# Shaping a nanobody against a STAS-like domain-containing protein

The target is a STAS-like domain-containing protein from Gammaproteobacteria, or possibly one domain of it.

Target sequence: MMQTIYVKDFSQYPGPRYIKDGKASGEEFRDTILIPAIRKDPSLILNLDGTEGYGSSFLEETFGGAIRKGIEAEVILNIVNNLVSEDDPDIIYEIKNYVEKEIGIQMSKGQ

The site is a mostly helical surface toward the target's C-terminus, with residues drawn from I71 to Q111. The binder is a nanobody, a single antibody domain with three binding loops, CDR1, CDR2 and CDR3.

Starting nanobody: QVQLVESGGGLVQAGGSLRLSCAASGSIGSILEMGWYRQAPGKQRELVATISLSGSTKYADSVKGRFTISRDNAKNTVYLQMNSLKPEDTAVYYCRHRSVRGRRGLDYWGQGTQVTVSS

Predicted structure:
Amino acid sequence: MMQTIYVKDFSQYPGPRYIKDGKASGEEFRDTILIPAIRKDPSLILNLDGTEGYGSSFLEETFGGAIRKGIEAEVILNIVNNLVSEDDPDIIYEIKNYVEKEIGIQMSKGQ
Amino acid sequence: QVQLVESGGGLVQAGGSLRLSCAASGSIGSILEMGWYRQAPGKQRELVATISLSGSTKYADSVKGRFTISRDNAKNTVYLQMNSLKPEDTAVYYCRHRSVRGRRGLDYWGQGTQVTVSS
Repeated sequence: MMQTIYVKDFSQYPGPRYIKDGKASGEEFRDTILIPAIRKDPSLILNLDGTEGYGSSFLEETFGGAIRKGIEAEVILNIVNNLVSEDDPDIIYEIKNYVEKEIGIQMSKGQ
Repeated sequence: QVQLVESGGGLVQAGGSLRLSCAASGSIGSILEMGWYRQAPGKQRELVATISLSGSTKYADSVKGRFTISRDNAKNTVYLQMNSLKPEDTAVYYCRHRSVRGRRGLDYWGQGTQVTVSS
């Protein structure tokens, strides 16, 4: 059975980029929840519903940041293509933009 | 291995319409961008339209308002709806997919489909 991770279980207010910027940061979620979960099951489902919205910095650091931390671009793309966000489908497009941009940066560096 | 197969080309009268399709077969990786390019005899290959992962589109100035690019991610297929065709649209049209496999960027081209617009 595929693992489903709910961001709302981490925080209802995911907002800042870095741990130093405040609670429930993209850096914290990426490092303590997302990357460990990917190592267990790279085909996991990430469910974004049930929060009080998302900070753009949180989203960029979570998904773009995972690629910067060395997670394979294809793994992140597959997760992004299977995101659940019925509350706000537009954030899926925002996340796709962040991921596409970071992949472009990484390819220009020869990764 | 991976193949991109274009279809939908042919001969059409000026003012007419054609719909090009390009389906990917084989292990293409995860697709970032799909697009259409064209090359007329004696000319360099030029961009016609692209569509990104997020759905953002880009068009050559010469086709804006007449051509529409779209994609079906489930089928790894890109489409080009060509309306109000002109004789100067006559060219071989090539499909392009940019993708990733693991950490590696991949760039695939189709063999091309002829579009001929008669006056």

Residues are numbered sequentially along each chain, not by an antibody scheme. All structures and binding effects here are computed, and experiments would be needed to confirm them. Each step mutates the best design so far, called the template.

## Step 1: L53F

Problem: The starting nanobody has no reliable placement on the target, so its L53, in CDR2, has no assignable contacts. What does phenylalanine do there?

Solution: Predicted affinity is higher, and L53F enters the template. F53 rests against target L77, V80, N81 and K96. The broad ring probably covers this largely nonpolar patch well enough to anchor the loop.

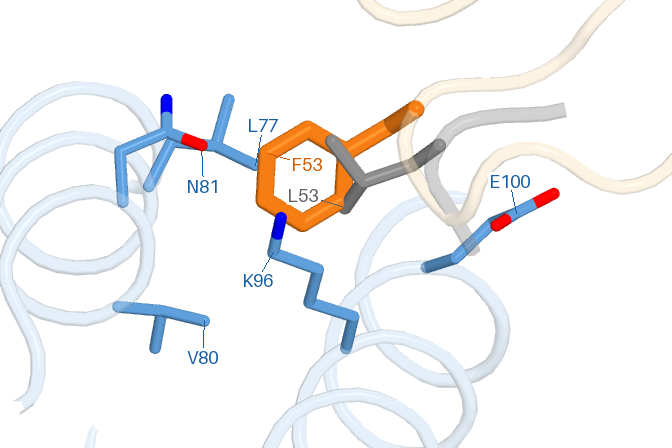
L53F with target L77, V80, N81, K96 and E100; close-ups show the old side chain gray, the new one orange and target residues blue. These views use one predicted model apiece and draw its polar contacts as dashes; the text follows the consensus of the predictions, so the two can differ.

## Step 2: S54R

Problem: Next in CDR2, S54 touches target K96 and hydrogen-bonds to N97 and E100. How does arginine compare?

Solution: It is predicted to diminish binding sharply, so serine stays. The complex can no longer be modelled with confidence. A long, positive side chain may fit poorly beside the target's positive K96.

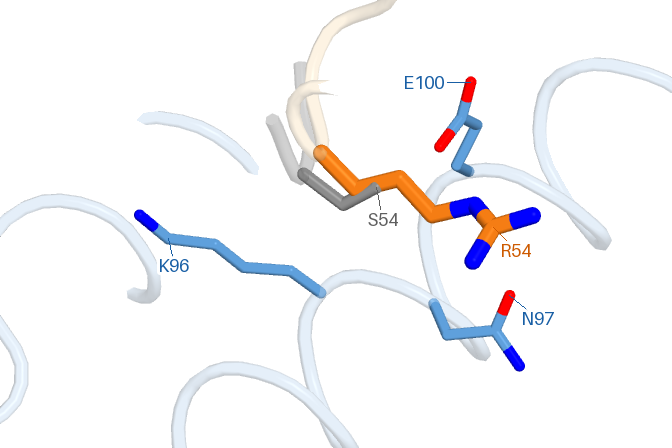
S54R with target K96, N97 and E100.

## Step 3: S52F and G105D

Problem: S52 in CDR2 hydrogen-bonds to target E100, while G105 in CDR3 grazes target M107. What if they become phenylalanine and aspartate?

Solution: Predicted affinity is lower, and both mutations are dropped. No dependable binding mode emerges. Phenylalanine removes a hydroxyl, and aspartate adds charge and restricts the backbone; either could be responsible.

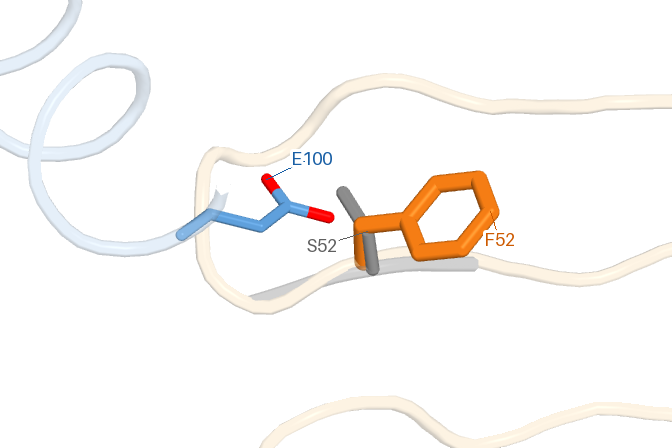
S52F with target E100.

## Step 4: R103N

Problem: R103 in CDR3 hydrogen-bonds to the backbone of target G70. What follows from the shorter, neutral asparagine?

Solution: R103N is predicted to boost binding and is carried forward. N103 lies against target E72 and hydrogen-bonds to the backbone of A73, while binder V100 gains contact with target L77. The shorter side chain may let CDR3 settle closer.

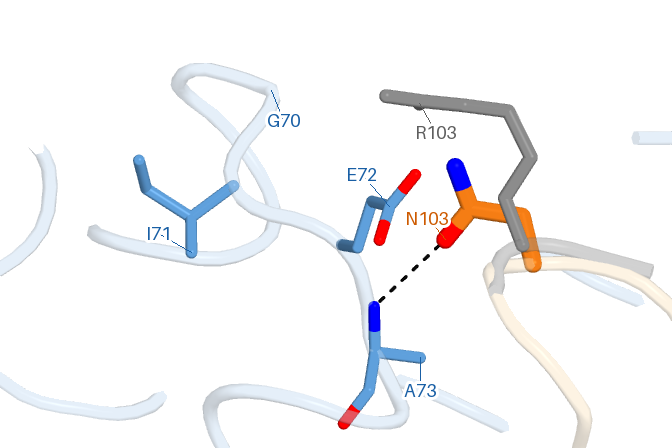
R103N with target G70, I71, E72 and A73.

## Step 5: S54G

Problem: Binder S54 now touches target K96 and N97 and hydrogen-bonds to N97 and E100. What happens without its side chain?

Solution: With glycine, predicted affinity is lower, and the template keeps serine. Only the backbone hydrogen bond to E100 survives. The hydroxyl seems to contribute, though added loop flexibility could also matter.

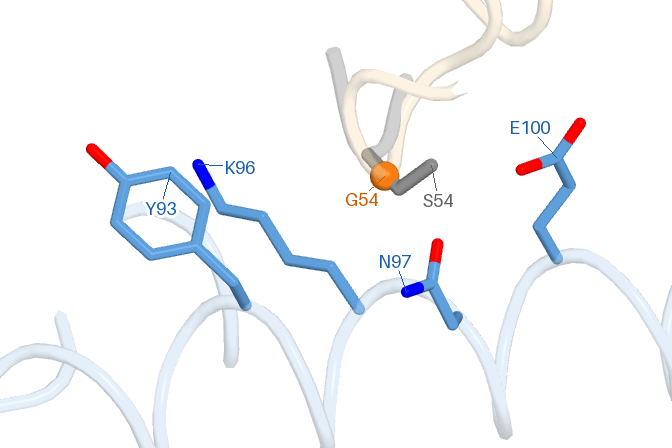
S54G with target Y93, K96, N97 and E100.

## Step 6: V100I

Problem: V100 in CDR3 sits against target L77 and M107. What does isoleucine's extra carbon change?

Solution: Predicted affinity is about the same, so valine remains. I100 meets target E74 instead, and binder L32 reaches target M107, but binder S30 and N103 lose their packing against target L77 and E72, respectively. Gains and losses plausibly cancel.

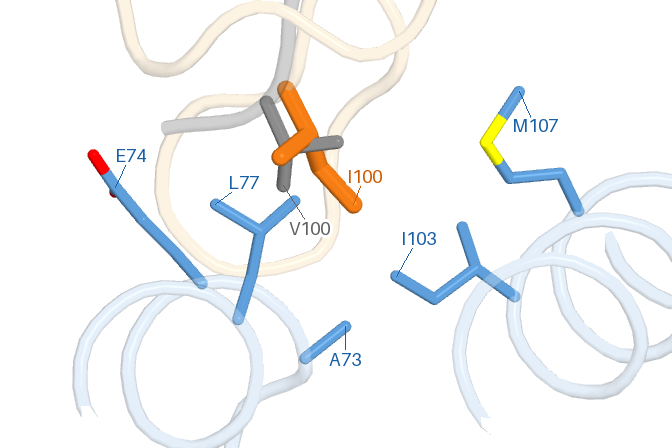
V100I with target A73, E74, L77, I103 and M107.

## Step 7: F53H

Problem: Binder F53 covers target L77, V80, N81 and K96. How does a smaller, polar ring fare?

Solution: Histidine is predicted to diminish binding and is set aside. It touches L77, K96 and E100 and hydrogen-bonds to N81 and E100, but misses V80, and binder V100 leaves target L77. The new bonds apparently cannot repay the lost nonpolar packing.

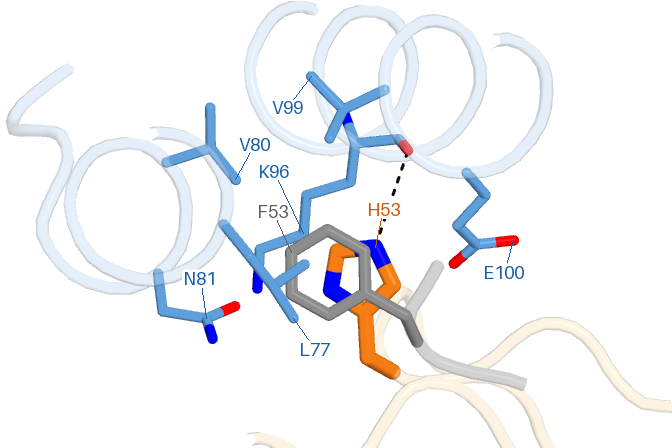
F53H with target L77, V80, N81, K96, V99 and E100.

## Step 8: G102S

Problem: G102 in CDR3 uses its backbone to hydrogen-bond with target E74, including that residue's own backbone. What does adding a small side chain do?

Solution: Predicted affinity is much lower, and glycine stays. The nanobody loses its well-defined placement. Glycine allows close approaches and backbone angles that other residues resist, and these bonds may depend on that freedom.

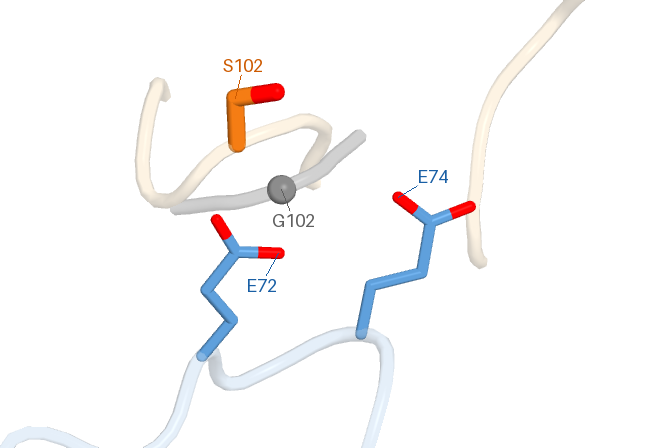
G102S with target E72 and E74.

## Step 9: L32Y

Problem: L32 in CDR1 contacts the target's nonpolar L77 and I103. How does tyrosine suit this spot?

Solution: The mutation is predicted to diminish binding greatly, so the template retains leucine. Without a trustworthy model of this complex, the reason is uncertain, but the rigid ring and its hydroxyl may not fit the space.

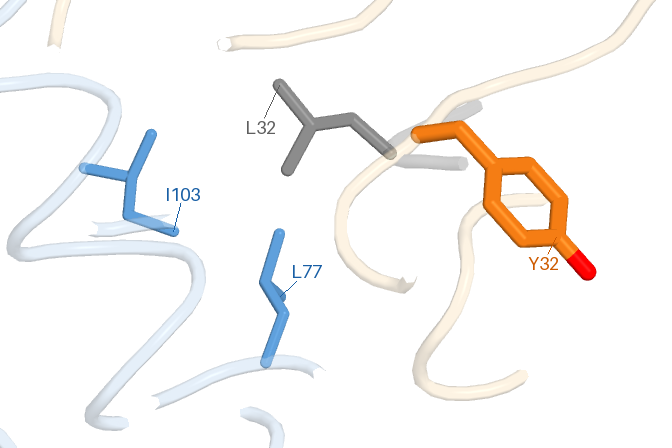
L32Y, laid onto the template's pose, with target L77 and I103.

## Step 10: F53N

Problem: Suppose the ring of binder F53, lying on target L77, V80, N81 and K96, gives way to a small amide. Which way does the prediction move?

Solution: Predicted affinity is lower, and F53 stays. Asparagine hydrogen-bonds to N81 and E100 but gives up the ring's packing. Binder S54 also loses a bond to target E100, and binder V100 and N103 lose packing contacts. As with histidine, polar bonds seem a poor substitute for nonpolar coverage.

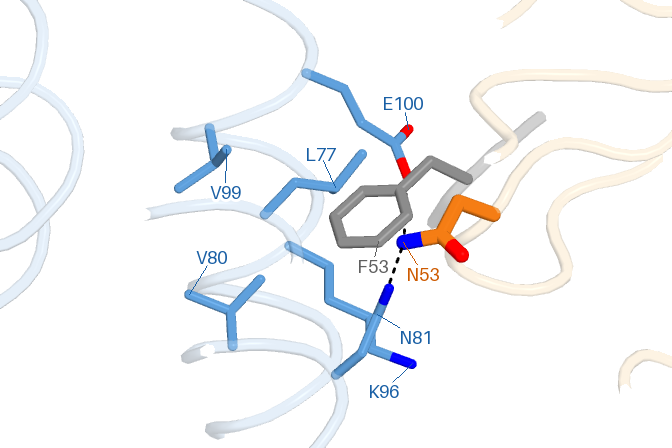
F53N with target L77, V80, N81, K96, V99 and E100.

## Step 11: L32W and N103D

Problem: Binder L32 touches target L77 and I103; binder N103 touches target E72 and bonds to the A73 backbone. What do tryptophan and aspartate do together?

Solution: They are predicted to diminish binding severely, and neither is kept. The model finds no convincing arrangement. Tryptophan may be too bulky, or aspartate may be repelled by E72, but the pair leaves these explanations unseparated.

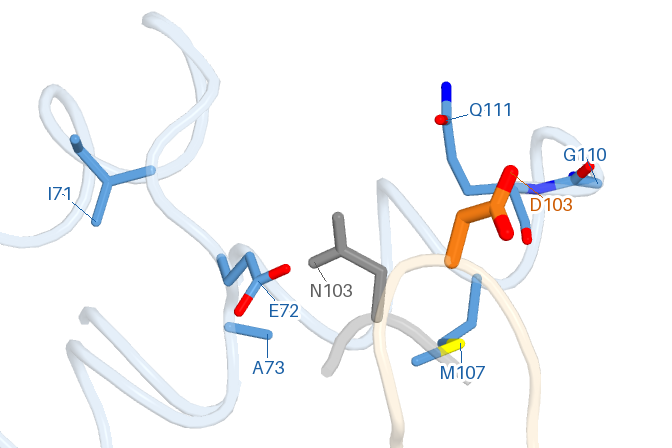
N103D, laid onto the template's pose, with target I71, E72, A73, M107, G110 and Q111.

## Step 12: S30A and S99A

Problem: S30 in CDR1 hydrogen-bonds to target E74 and N78 and touches E74 and L77. S99 in CDR3 makes no lasting target contact. What if both lose their hydroxyls?

Solution: Predicted affinity is higher, and both alanines join the template. A30 still touches E74 and L77, A99 has no consistent partner, and binder L32 gains target M107. The S30 bonds may have offered little over bonds to water, or A99 may influence loop shape; neither mutation can be credited alone.

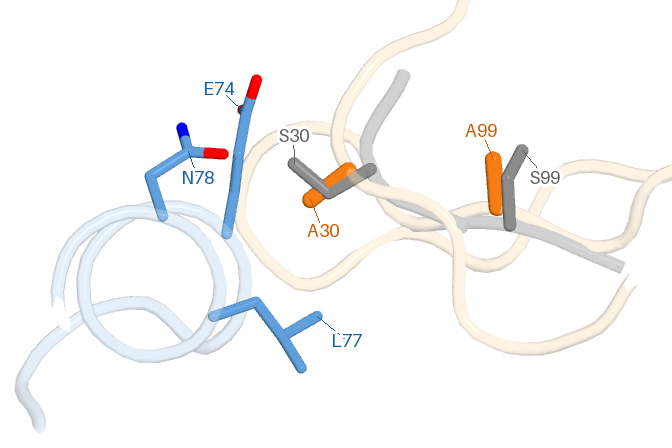
S30A and S99A with target E74, L77 and N78.

## Step 13: S54L

Problem: Binder S54 lies against target K96 and N97, bonding to N97 and E100. What comes of making it a nonpolar leucine?

Solution: Predicted affinity is far lower, so the template is unchanged. Leucine touches target Y93, K96, N97 and E100 without hydrogen bonds. Binder F53 trades target V80 for E100, binder S52 loses its E100 bond, and binder L32 leaves M107. Leucine probably covers polar groups without satisfying them, while displacing its neighbours.

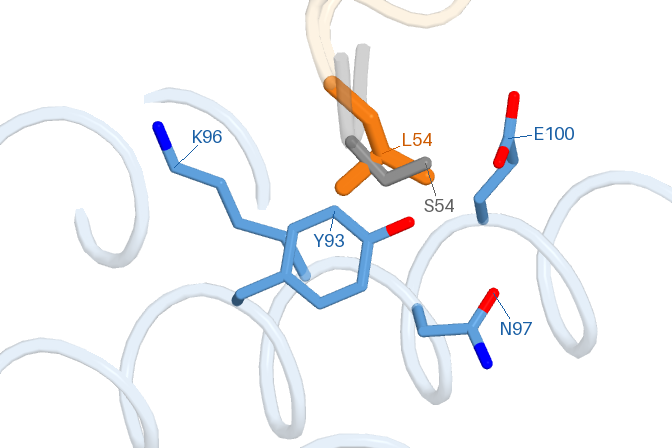
S54L with target Y93, K96, N97 and E100.

## Step 14: S54N

Problem: And if binder S54, with its bonds to target N97 and E100, becomes asparagine?

Solution: Predicted affinity is essentially unchanged, and serine keeps its place. N54 touches target Y93 and K96 and bonds to N97. Target E100 loses its bonds to binder positions 52 and 54 but gains contact with F53. A compact polar residue seems able to compensate.

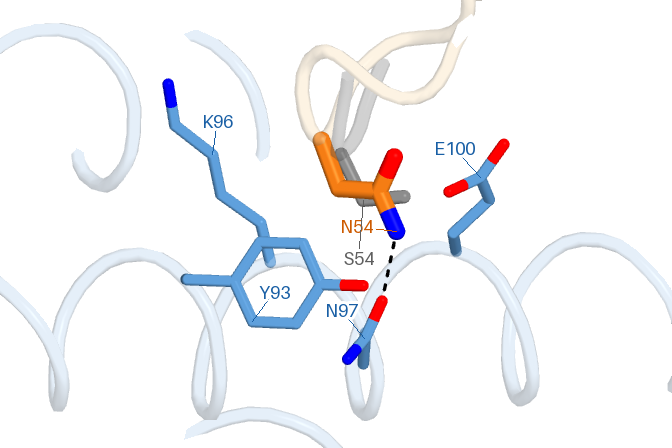
S54N with target Y93, K96, N97 and E100.

## Step 15: R101K

Problem: R101 in CDR3 only brushes target E74. Does exchanging it for lysine matter?

Solution: The swap is predicted to leave binding about level and is not adopted. Lysine has the same glancing contact and the same charge, which likely explains the result.

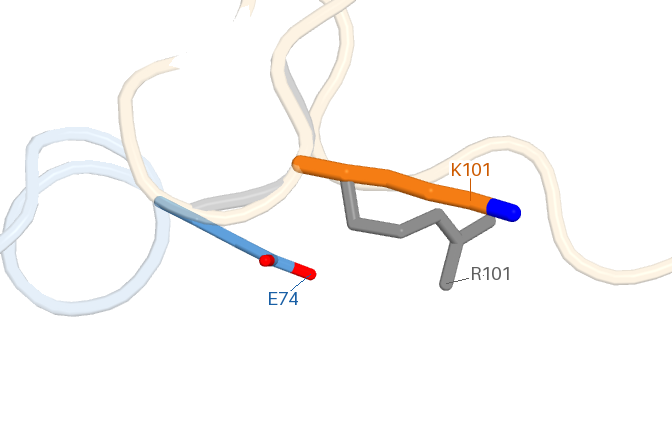
R101K with target E74.

## Step 16: S54Y

Problem: The hydroxyl of binder S54 bonds to target N97 and E100. How does a hydroxyl carried on an aromatic ring compare?

Solution: Tyrosine is predicted to diminish binding strongly and is discarded. It contacts target Y93, K96, N97 and E100 and bonds to N97, while binder V100 gains target A73. However, binder L32, S52 and F53 change contacts just as they do with S54L, suggesting that bulk here disturbs the wider interface.

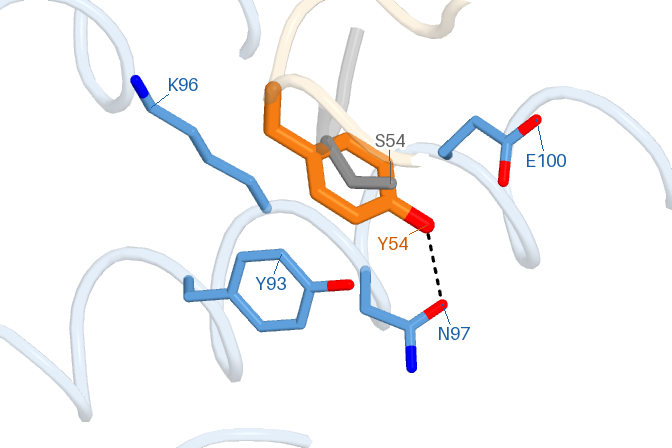
S54Y with target Y93, K96, N97 and E100.

## Step 17: S54H

Problem: What about histidine in place of binder S54, amid target K96, N97 and E100?

Solution: Predicted affinity is lower, so serine remains. H54 touches target Y93, K96 and N97 and bonds to E100, while binder S52 loses its E100 bond. Asparagine tolerates that same loss, so the ring's size or geometry is the likelier cause.

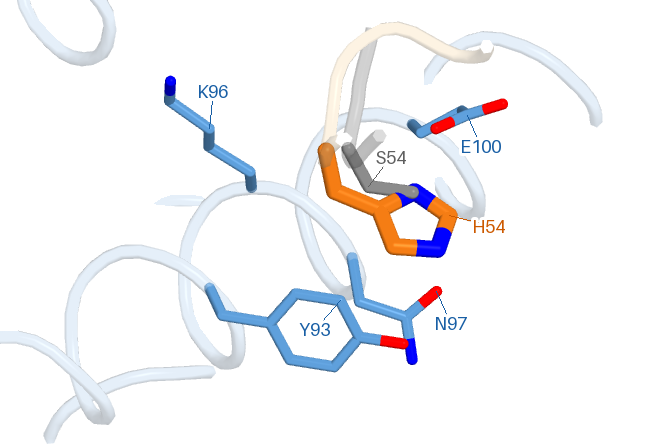
S54H with target Y93, K96, N97 and E100.

## Step 18: A30L and R101G

Problem: Binder A30 rests on target E74 and L77, and binder R101 skims E74. What happens when the first grows to leucine and the second shrinks to glycine?

Solution: For this pair, predicted affinity is much lower, and neither mutation is retained. L30 adds target N78, G101 still skims E74, and binder L32 loses target M107. These modest changes do not explain so large a drop; crowding, lost charge or a looser CDR3 might contribute.

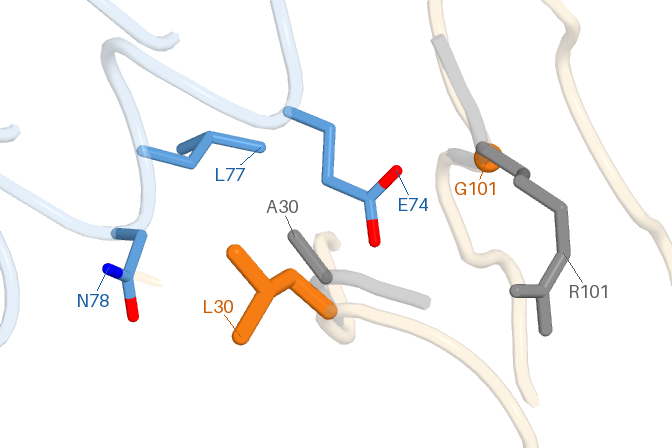
A30L and R101G with target E74, L77 and N78.

## Step 19: F53M

Problem: Binder F53 now contacts target L77, V80, N81, K96 and V99. How does methionine, also nonpolar but flexible, perform?

Solution: F53M is predicted to diminish binding steeply, and phenylalanine stays. M53 touches L77, K96 and E100, with a backbone bond to E100, but misses V80, N81 and V99. Binder L32 and S54 lose contacts too. The ring's shape appears to matter beyond its nonpolar character.

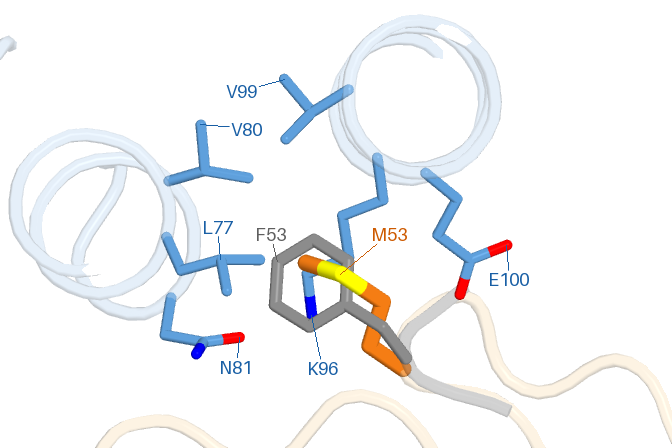
F53M with target L77, V80, N81, K96, V99 and E100.

## The design with S30A, L53F, S99A and R103N

The best design is the template from step 12. Its predicted affinity is far higher than the starting nanobody's, and its interface is modelled with moderate confidence.

Final nanobody: QVQLVESGGGLVQAGGSLRLSCAASGSIGAILEMGWYRQAPGKQRELVATISFSGSTKYADSVKGRFTISRDNAKNTVYLQMNSLKPEDTAVYYCRHRAVRGNRGLDYWGQGTQVTVSS

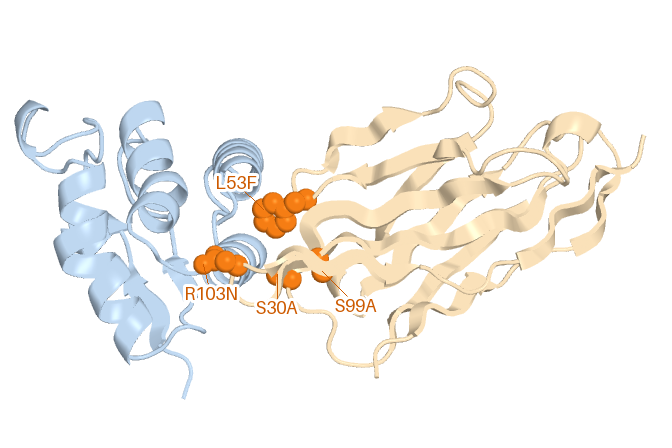
The whole final complex, with the target pale blue, the binder pale orange and side chains that differ from the start as orange spheres.

## What this target wants from a binder

The predictions favor nonpolar packing around target L77, supplied by binder A30, L32, F53 and V100. At position 53 they prefer phenylalanine, which also reaches target V80 and V99, over every polar or flexible alternative tried. Leucine suits position 32, and valine or isoleucine suits 100. Alanines at 30 and 99 are supported only as a pair.

Beside that patch, they favor compact hydrogen-bonding residues: serine or asparagine at binder 54 facing target N97, with the serines at 52 and 54 bonding to target E100 in the final model. In CDR3, they favor glycine at 102 and asparagine at 103 against the backbone of target A73 and E74.

They argue against large side chains or glycine at binder 54, bulky aromatics at 32, even a small addition at 102, and trading the packing of F53 for extra hydrogen bonds.